The target is a PepSY domain-containing protein from Pseudomonas: MKLMPALFAAVALTAAAGVAHADIGPDEVIRLYKSGTVGDFEQFNKQALAAHPGFTIHDTELDKTVTGQLVYQIELKGPNRAEWNYDVDAKTGKVVRNAEDH

The starting binder is an antibody Fv with a heavy chain (HC) and a light chain (LC): VH: EVQLLESGGGLVQPGGSLRLSCAASGFTLDDYYMSWVRQAPGKGLEWVSSIKDYSGNTYYADSVKGRFTISRDNSKNTLYLQMNSLRAEDTAVYYCARFDTDMSEDGTSENVWGQGTTVTVSS VL: QAVLTQPASLSASPGASASLTCTLRSGIIILLAQTYWYQQKPGSPPQYLLRYFSDELKQQGSGVPSRFSGSKDASANAGILLISGLQSEDEADYYCMIYRRNIFVFGGGTKLTVL

Modelled complex:
Amino acid sequence: MKLMPALFAAVALTAAAGVAHADIGPDEVIRLYKSGTVGDFEQFNKQALAAHPGFTIHDTELDKTVTGQLVYQIELKGPNRAEWNYDVDAKTGKVVRNAEDH
Amino acid sequence: EVQLLESGGGLVQPGGSLRLSCAASGFTLDDYYMSWVRQAPGKGLEWVSSIKDYSGNTYYADSVKGRFTISRDNSKNTLYLQMNSLRAEDTAVYYCARFDTDMSEDGTSENVWGQGTTVTVSS
Amino acid sequence: QAVLTQPASLSASPGASASLTCTLRSGIIILLAQTYWYQQKPGSPPQYLLRYFSDELKQQGSGVPSRFSGSKDASANAGILLISGLQSEDEADYYCMIYRRNIFVFGGGTKLTVL
């Protein structure tokens, strides 16, 4: 419990602070995509939509965290004005965040 | 039938104010980004301001920040643009627009434009 | 500095195809962006044509002929509006738009002439 707030804040700050982040430039994203270093964005989009039936995608981003992890961020909008963040590891498609946005 | 109808344009002197209205019909106004887009004579389209679906957060182009205020009245299904401290550079046709940001194959909503209302800022 | 760059003019013959580009600047990446396209004729408001994120995530406007289509050129960091089988009524101004972080940005527009 006592370690969780500090550890949680440090982890959250690292993930969130990674967003303050040098934006990945178009040339780098293209290179990563063509080399196969990042996975298929269309497949990640299908994954997000399958996880949230009846939702639509209304924004996407690719960010690099301070530890170098590439994260593909999908913002979803659904019925009853629900908004969700669905983030995946861009190399593997592993879900790293799947949370409602309040 | 989805429709947007702008009004409130006119001739005004520099430093003056105008309030534009956009009456919406056929849809619920706060389900979409409602936007004002302007077009100066002989020029292209320039985004001016939007009010976000649901939350009602407002966003402005740098050229109008601090002078223009977007608002909506959901009970009247009407969008407004309060324009203060008008400059000659604000002379344009002002369009009300509904923008849907969804990335969906079966997206139910098209983007829609009004007919425009003309604002002329001249001495 | 322009965030979206469109060529100011383009000419093509009836029956040919026109490829209208919308190049993204300022760190905006076409692979991650949805592009919206509008047609505007003199004296009229813009008309919605289509939006395109991918072949799986796109929308054609109601009544917009299928000869209008969207795509991307990833190496040019650009959205593309393709108009095939050009007809004289396609002569108009064409604008691209993107949504990014709660704001909308228009390109400068391309005047298409059908000769």
């Amino acid at each position: 419990m006592k370690l969780m707030p500090a550890l949680f804040a440090a982890v959250a700050l690292t993930a969130a602070a990674g967003v303050a982040h040098a934006d990945i430039g178009p040339d780098e994203v293209i290179r990563l995509y063509k080399s196969g270093t990042v996975g298929d964005f269309e497949q990640f989009n299908k994954q997000a939509l399958a996880a949230h039936p009846g939702f639509t995608i209304h924004d996407t981003e690719l960010d690099k965290t301070v530890t170098g992890q590439l994260v593909y961020q999908i913002e979803l909008k659904g019925p009853n004005r629900a908004e969700w963040n669905y983030d995946v590891d861009a190399k593997t498609g592993k879900v790293v965040r799947n949370a409602e946005d309040h | 039938e989805v429709q947007l109808l702008e009004s409130g344009g006119g001739l005004v002197q520099p430093g003056g104010s105008l309030r534009l209205s956009c009456a919406a019909s056929g849809f619920t106004l706060d389900d979409y980004y409602m936007s004002w887009v302007r077009q100066a004579p002989g020029k292209g389209l320039e985004w001016v301001s939007s009010i976000k679906d649901y939350s009602g957060n407002t966003y402005y182009a740098d050229s109008v920040k601090g002078r223009f205020t977007i608002s909506r009245d959901n009970s009247k299904n009407t969008l407004y643009l309060q324009m203060n401290s008008l400059r000659a550079e604000d002379t344009a046709v002002y369009y009300c627009a509904r923008f849907d940001t969804d990335m969906s194959e079966d997206g139910t909503s098209e983007n829609v434009w009004g007919q425009g209302t003309t604002v002329t800022v001249s001495s | 500095q322009a965030v979206l760059t469109q060529p100011a003019s383009l000419s093509a013959s009836p029956g040919a195809s026109a490829s209208l580009t919308c190049t993204l600047r300022s760190g905006i990446i076409i692979l991650l962006a949805q592009t919206y396209w509008y047609q505007q004729k003199p004296g009229s408001p813009p008309q919605y044509l289509l939006r395109y994120f991918s072949d799986e995530l796109k929308q054609q406007g109601s009544g917009v002929p299928s000869r209008f289509s969207g795509s991307k050129d990833a190496s040019a960091n650009a959205g593309i509006l393709l108009i095939s089988g050009l007809q004289s009524e396609d002569e108009a101004d064409y604008y691209c738009m993107i949504y990014r972080r709660n704001i909308f940005v228009f390109g400068g527009g391309t005047k298409l002439t059908v000769l």

Numbering is sequential along each chain, and binder residues always carry HC or LC. The site includes a hydrophobic patch around target Val29, Ile30, Tyr33 and Phe41, which meets CDR-L1, and nearby Glu42, which meets CDR-L2. The target strand from Thr56 to Asp63 contacts both CDR3 loops and CDR-L1, while target Lys77, Arg81 and Glu83 face CDR-H1 and CDR-H2. All structures and outcomes here are computed, with nothing measured in a lab.

Trial 1. What happens on changing HC threonine 108 to serine and HC asparagine 111 to aspartate?

Result: The pair is predicted to be neutral, so the starting design remains the current lead. Neither CDR-H3 position holds a stable contact with the target, before or after.

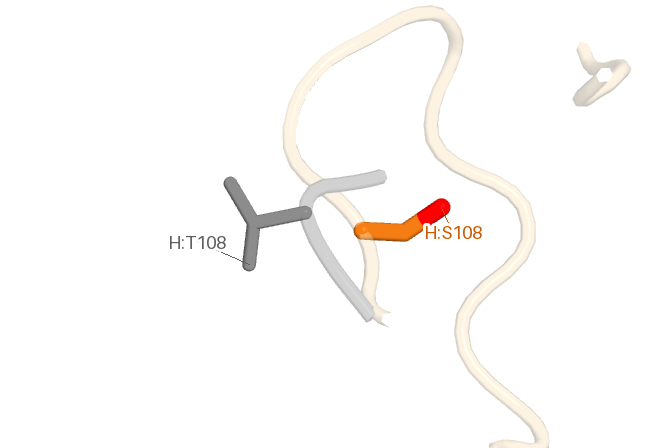
HC threonine 108 to serine, old side chain gray and new orange, with no target residue (blue in other close-ups) near enough to draw. Here and below, any dashes link polar atoms that lie close in one sampled model; the text counts only contacts that most of the models share.

Trial 2. How does HC lysine 52 to arginine fare?

Result: It scores level with the current lead and is not kept. In CDR-H2, the lysine forms a salt bridge with target Glu83. Arginine's broader charged group reaches Glu75 too, and HC Thr101 settles against target His58, but these additions bring no clear gain.

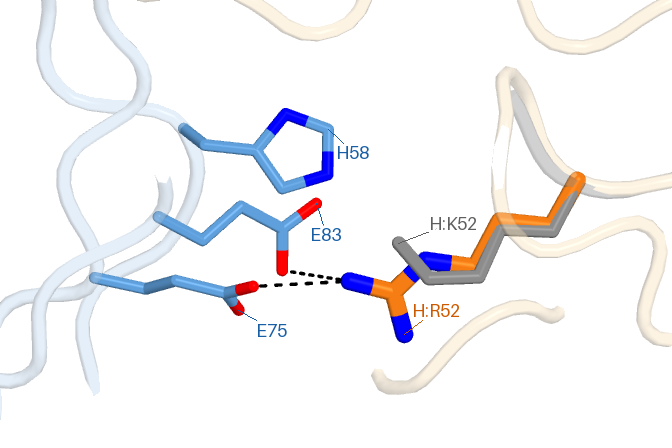
HC lysine 52 to arginine, the old binder overlaid on the new pose, with target His58, Glu75 and Glu83.

Trial 3. What does LC isoleucine 29 to leucine do?

Result: Predicted affinity holds steady, and isoleucine stays. This CDR-L1 side chain shifts from target Gly25, Pro26 and Val29 to Val29, Ile30 and Phe41, apparently an even trade of nonpolar contacts.

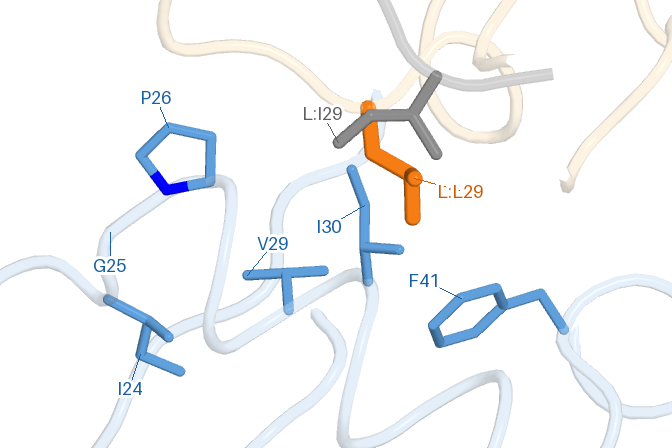
LC isoleucine 29 to leucine, with target Pro26, Val29, Ile30 and Phe41.

Trial 4. What about HC aspartate 31 to glutamine with HC tyrosine 54 to glutamate?

Result: Predicted affinity decreases, and both are dropped. Beforehand, HC Tyr54 rests against target Arg81, which HC Asp31 only grazes. The variant cannot be placed reliably. A glutamate near target Glu83 might be repelled, but the two effects cannot be separated.

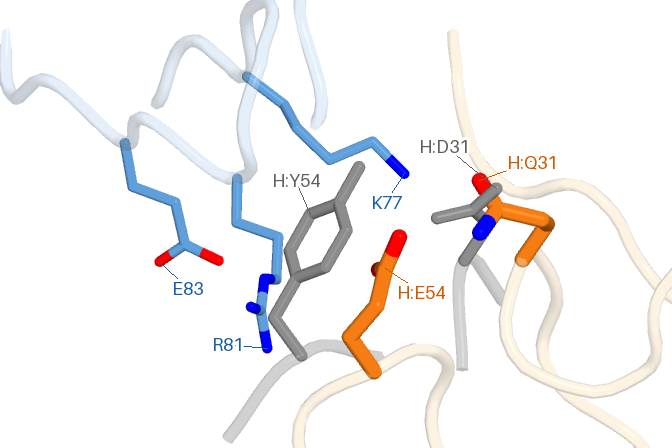
HC aspartate 31 to glutamine and HC tyrosine 54 to glutamate, with target Lys77, Arg81 and Glu83.

Trial 5. What follows from LC leucine 32 to tyrosine plus LC serine 54 to arginine?

Result: The modelled interaction gets much weaker. In the current lead, LC Leu32 nestles among target Phe41, Glu61, Leu62 and Tyr72 and makes a backbone hydrogen bond to Thr60, while LC Ser54 hydrogen-bonds to target Glu42. Either larger replacement could crowd the interface, though no dependable pose shows this.

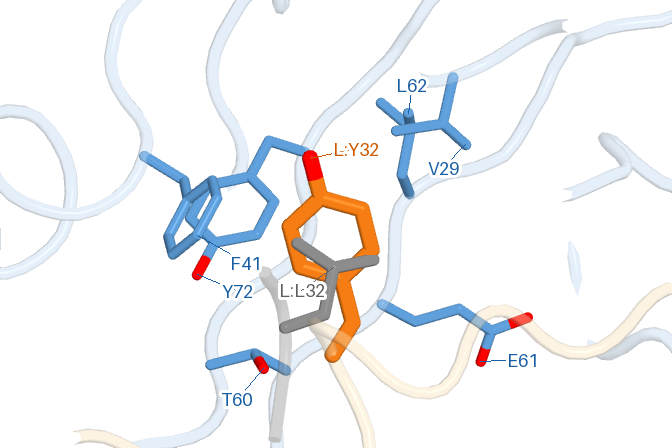
LC leucine 32 to tyrosine, with target Phe41, Thr60, Glu61, Leu62 and Tyr72.

Trial 6. How do LC leucine 31 to serine and LC tyrosine 99 to threonine fare together?

Result: They score far below the current lead. LC Leu31 originally lies against target Ile30, Tyr33 and Phe41, and LC Tyr99 against target Asp59. The new arrangement is uncertain, but smaller side chains plausibly sacrifice packing at either spot.

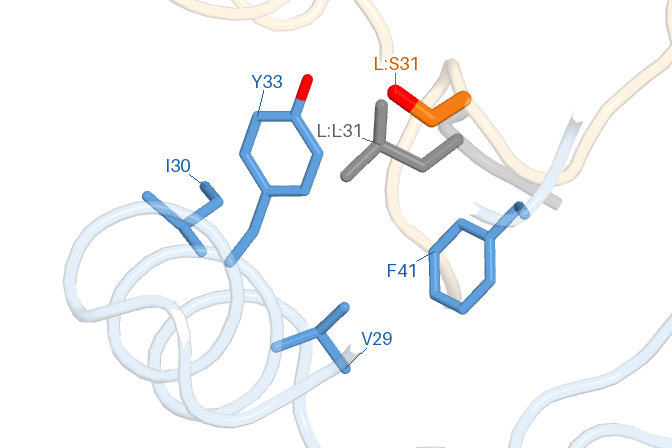
LC leucine 31 to serine, with target Val29, Ile30, Tyr33 and Phe41.

Trial 7. What is the effect of HC tyrosine 54 to threonine?

Result: The substitution is predicted to be neutral and is not adopted. Threonine keeps the contact with target Arg81 and adds a hydrogen bond to Glu83, while HC Asp30 gains a backbone hydrogen bond to target Arg81. The aromatic ring seems dispensable.

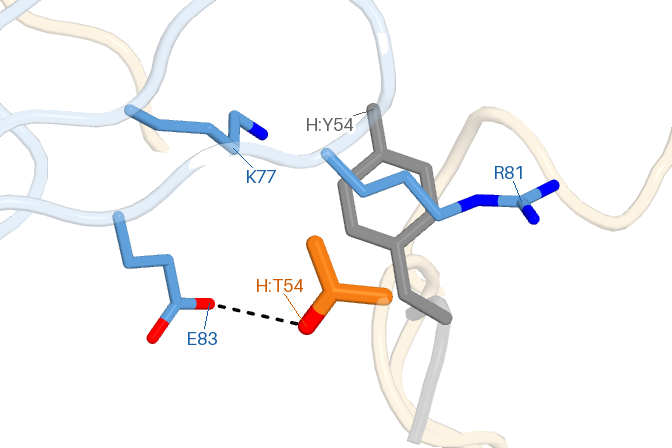
HC tyrosine 54 to threonine, with target Lys77, Arg81 and Glu83.

Trial 8. What happens with LC leucine 31 to asparagine?

Result: Predicted affinity decreases sharply. Leucine's fit against target Ile30, Tyr33 and Phe41 gives way to an unreliable pose. Asparagine is similar in size but polar, which suggests that this patch needs a hydrophobic partner.

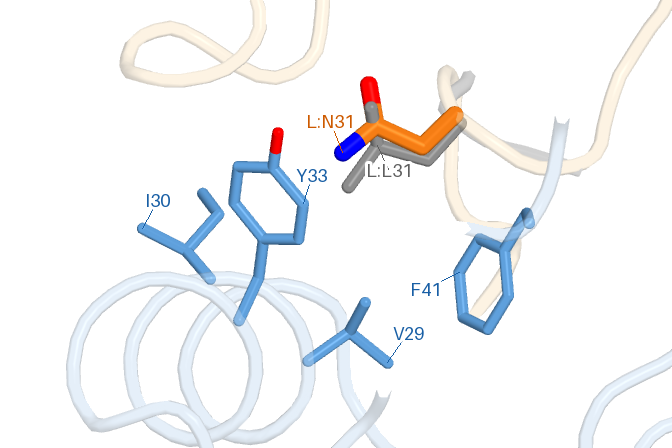
LC leucine 31 to asparagine, with target Val29, Ile30, Tyr33 and Phe41.

Trial 9. How does LC isoleucine 29 to arginine compare?

Result: This variant is expected to be a weaker binder. Isoleucine touches target Gly25, Pro26 and Val29, whereas arginine's contacts cannot be assigned with confidence. Placing a charge on this nonpolar surface is probably costly.

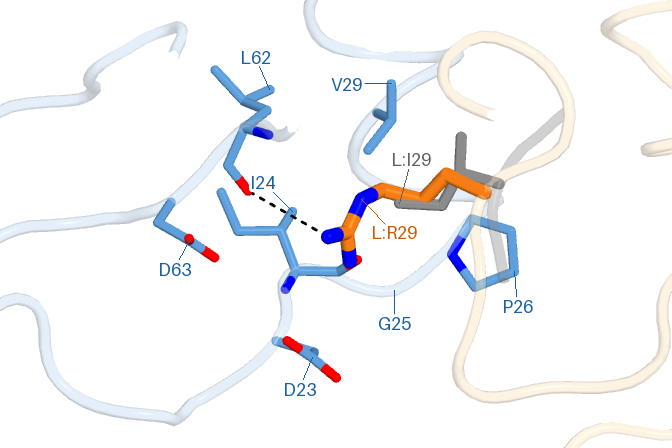
LC isoleucine 29 to arginine, with target Asp23, Gly25, Pro26, Val29 and Asp63.

Trial 10. What does LC glycine 27 to tyrosine do?

Result: The modelled interaction is about as strong, and glycine stays. It only brushes target Pro26, and the tyrosine finds no lasting partner despite its bulk.

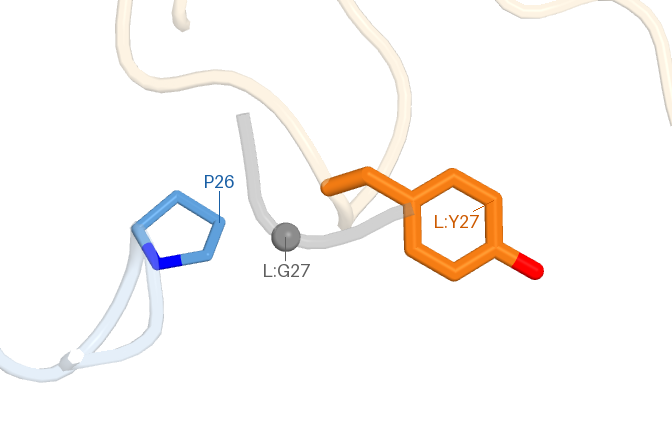
LC glycine 27 to tyrosine, with target Pro26.

Trial 11. What about LC isoleucine 29 to phenylalanine?

Result: Predicted affinity increases, and this variant becomes the current lead. The side chain leaves target Gly25 and Pro26, keeps Val29, and gains Ile30, Tyr33 and Phe41. Leucine makes a similar move without reaching target Tyr33, so the benefit may come from the larger ring covering more of this partly aromatic patch.

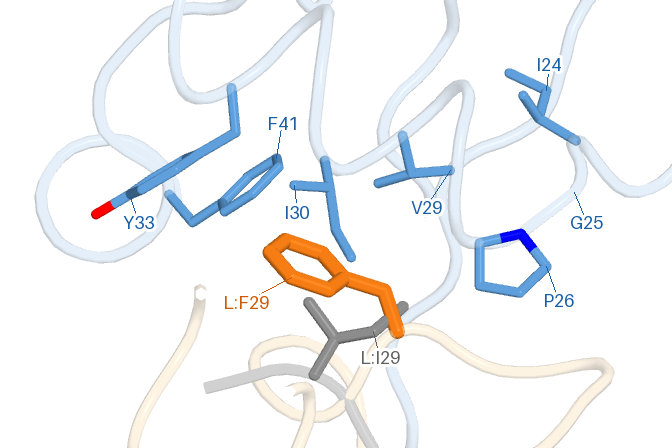
LC isoleucine 29 to phenylalanine, with target Pro26, Val29, Ile30, Tyr33 and Phe41.

Trial 12. What follows from HC serine 55 to asparagine?

Result: It scores alongside the current lead and is set aside. Neither residue steadily engages the target. Nearby, HC Tyr54 gains a hydrogen bond to target Glu83, and HC Asp53 no longer sits close to that like charge, without evident benefit.

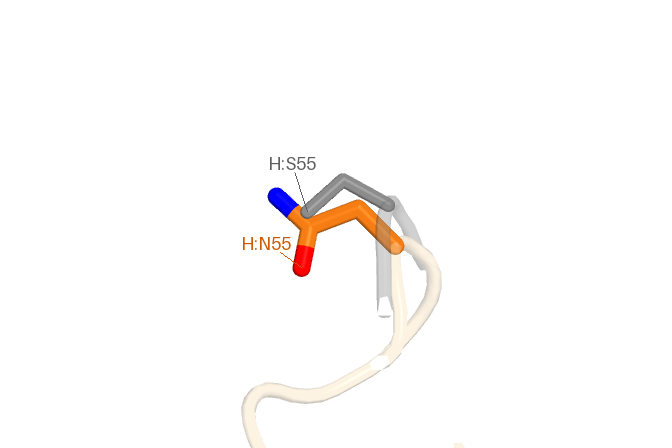
HC serine 55 to asparagine, with no target residue near enough to draw.

Trial 13. How does HC threonine 58 to serine fare?

Result: Predicted affinity is essentially unchanged, so threonine stays. Neither side chain has a persistent target contact. HC Asp30 loses its salt bridge to target Arg81, suggesting that this pairing contributes little.

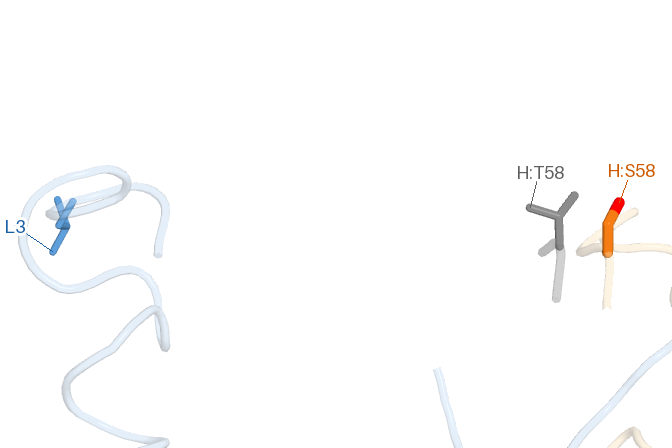
HC threonine 58 to serine, with target Leu3.

Trial 14. What happens with HC tyrosine 54 to asparagine and LC leucine 32 to asparagine?

Result: The pair is predicted to be strongly deleterious. The tyrosine lies on target Arg81 and the leucine among Phe41, Glu61, Leu62 and Tyr72, but their replacements cannot be located reliably. Since HC position 54 tolerates threonine, lost leucine packing is the likelier cause, though it is not tested alone.

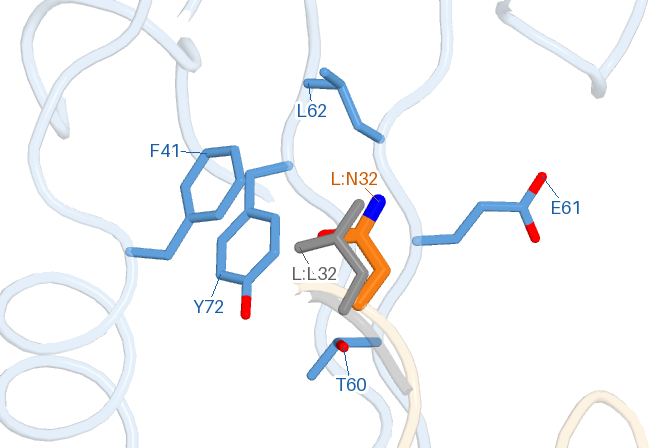
LC leucine 32 to asparagine, with target Phe41, Thr60, Glu61, Leu62 and Tyr72.

Trial 15. What is the effect of HC lysine 52 to glutamine?

Result: It is predicted to be neutral and is not kept. The salt bridge to target Glu83 disappears, leaving a glancing contact with His58. Elsewhere, LC Leu32 loses touch with target Tyr72, and LC Arg100 gains a possibly compensating salt bridge to target Asp59.

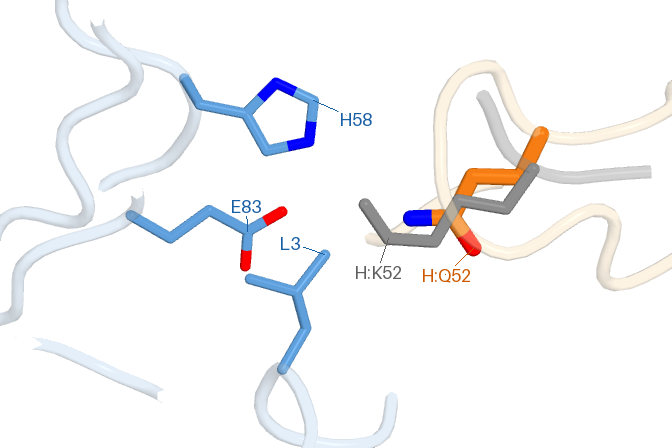
HC lysine 52 to glutamine, with target Leu3, His58 and Glu83.

Trial 16. What does LC arginine 100 to histidine do?

Result: The modelled interaction gets stronger, and histidine joins the current lead. In CDR-L3, the arginine forms a salt bridge with target Asp23 and leans on Glu61, whereas histidine only skims Asp59, Thr60 and Glu61. These contacts do not explain the gain.

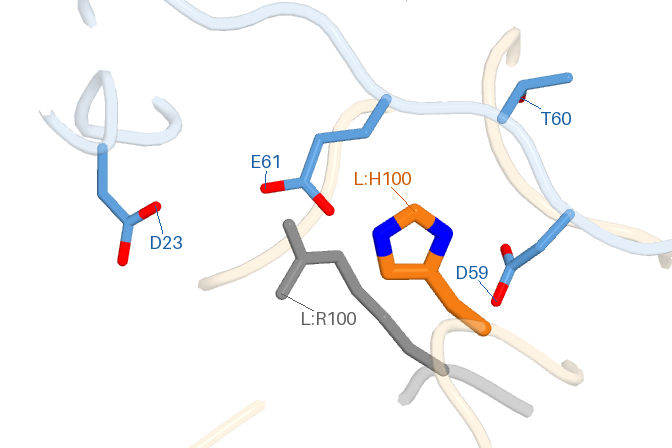
LC arginine 100 to histidine, with target Asp23, Asp59, Thr60 and Glu61.

Trial 17. What about HC lysine 52 to arginine with LC aspartate 55 to arginine?

Result: The pair scores above the current lead, and both are carried forward. HC Arg52 bridges to target Glu75 as well as Glu83. LC position 55 goes from no stable contact to lightly touching target Glu42. Meanwhile, HC Tyr54 loses its packing with target Lys77, as does LC Leu32 with target Phe41. Better charge matching may explain the gain. The HC substitution alone is neutral in trial 2, hinting at LC Arg55 or the combination, but that comparison uses an earlier lead.

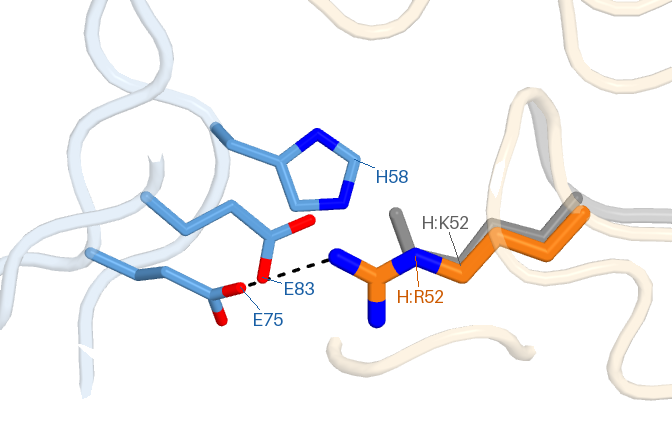
HC lysine 52 to arginine, with target His58, Glu75 and Glu83.

Trial 18. How does LC serine 54 to lysine compare?

Result: The variant is expected to be a much weaker binder and is rejected. Serine hydrogen-bonds to target Glu42, while lysine yields no trustworthy pose despite its complementary charge. A long side chain may not fit here, which would also agree with the arginine in trial 5.

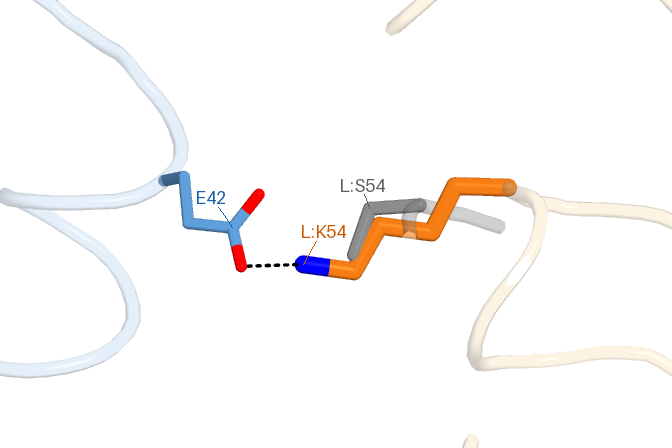
LC serine 54 to lysine, with target Glu42.

The best design overall comes from trial 17. It carries LC Phe29, LC Arg55, LC His100 and HC Arg52, has a confidently modelled interface, and scores far above the start.

Its sequence is: VH: EVQLLESGGGLVQPGGSLRLSCAASGFTLDDYYMSWVRQAPGKGLEWVSSIRDYSGNTYYADSVKGRFTISRDNSKNTLYLQMNSLRAEDTAVYYCARFDTDMSEDGTSENVWGQGTTVTVSS VL: QAVLTQPASLSASPGASASLTCTLRSGIFILLAQTYWYQQKPGSPPQYLLRYFSRELKQQGSGVPSRFSGSKDASANAGILLISGLQSEDEADYYCMIYHRNIFVFGGGTKLTVL

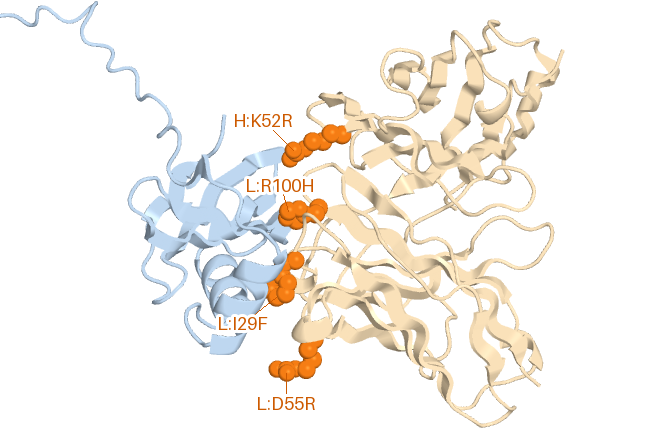
The final complex, with the target pale blue, the binder pale orange, and side chains that differ from the start as orange spheres.

Against this target, the predictions favor a hydrophobic CDR-L1 covering target Val29, Ile30, Tyr33 and Phe41. That means phenylalanine at LC 29, leucine at LC 31 and probably leucine at LC 32, although that position changes only in paired substitutions. They also favor keeping the small, hydrogen-bonding serine at LC 54 opposite target Glu42.

Along the target strand, the final model uses hydrogen bonds: HC Asp102 to target Thr56, the HC Met103 backbone to target Ile57, LC Tyr99 to target His58 and Asp59, and LC His100 to target Thr60 and Glu61. Histidine is preferred to arginine at LC 100. Arginines at HC 52 and LC 55, both near target glutamates, are favored as a pair, while every single substitution tried in CDR-H2 is predicted to be neutral.

The predictions argue against a charged side chain at LC 29, a polar one at LC 31 and a long basic one at LC 54. They also caution that an extra salt bridge or hydrogen bond need not raise predicted affinity.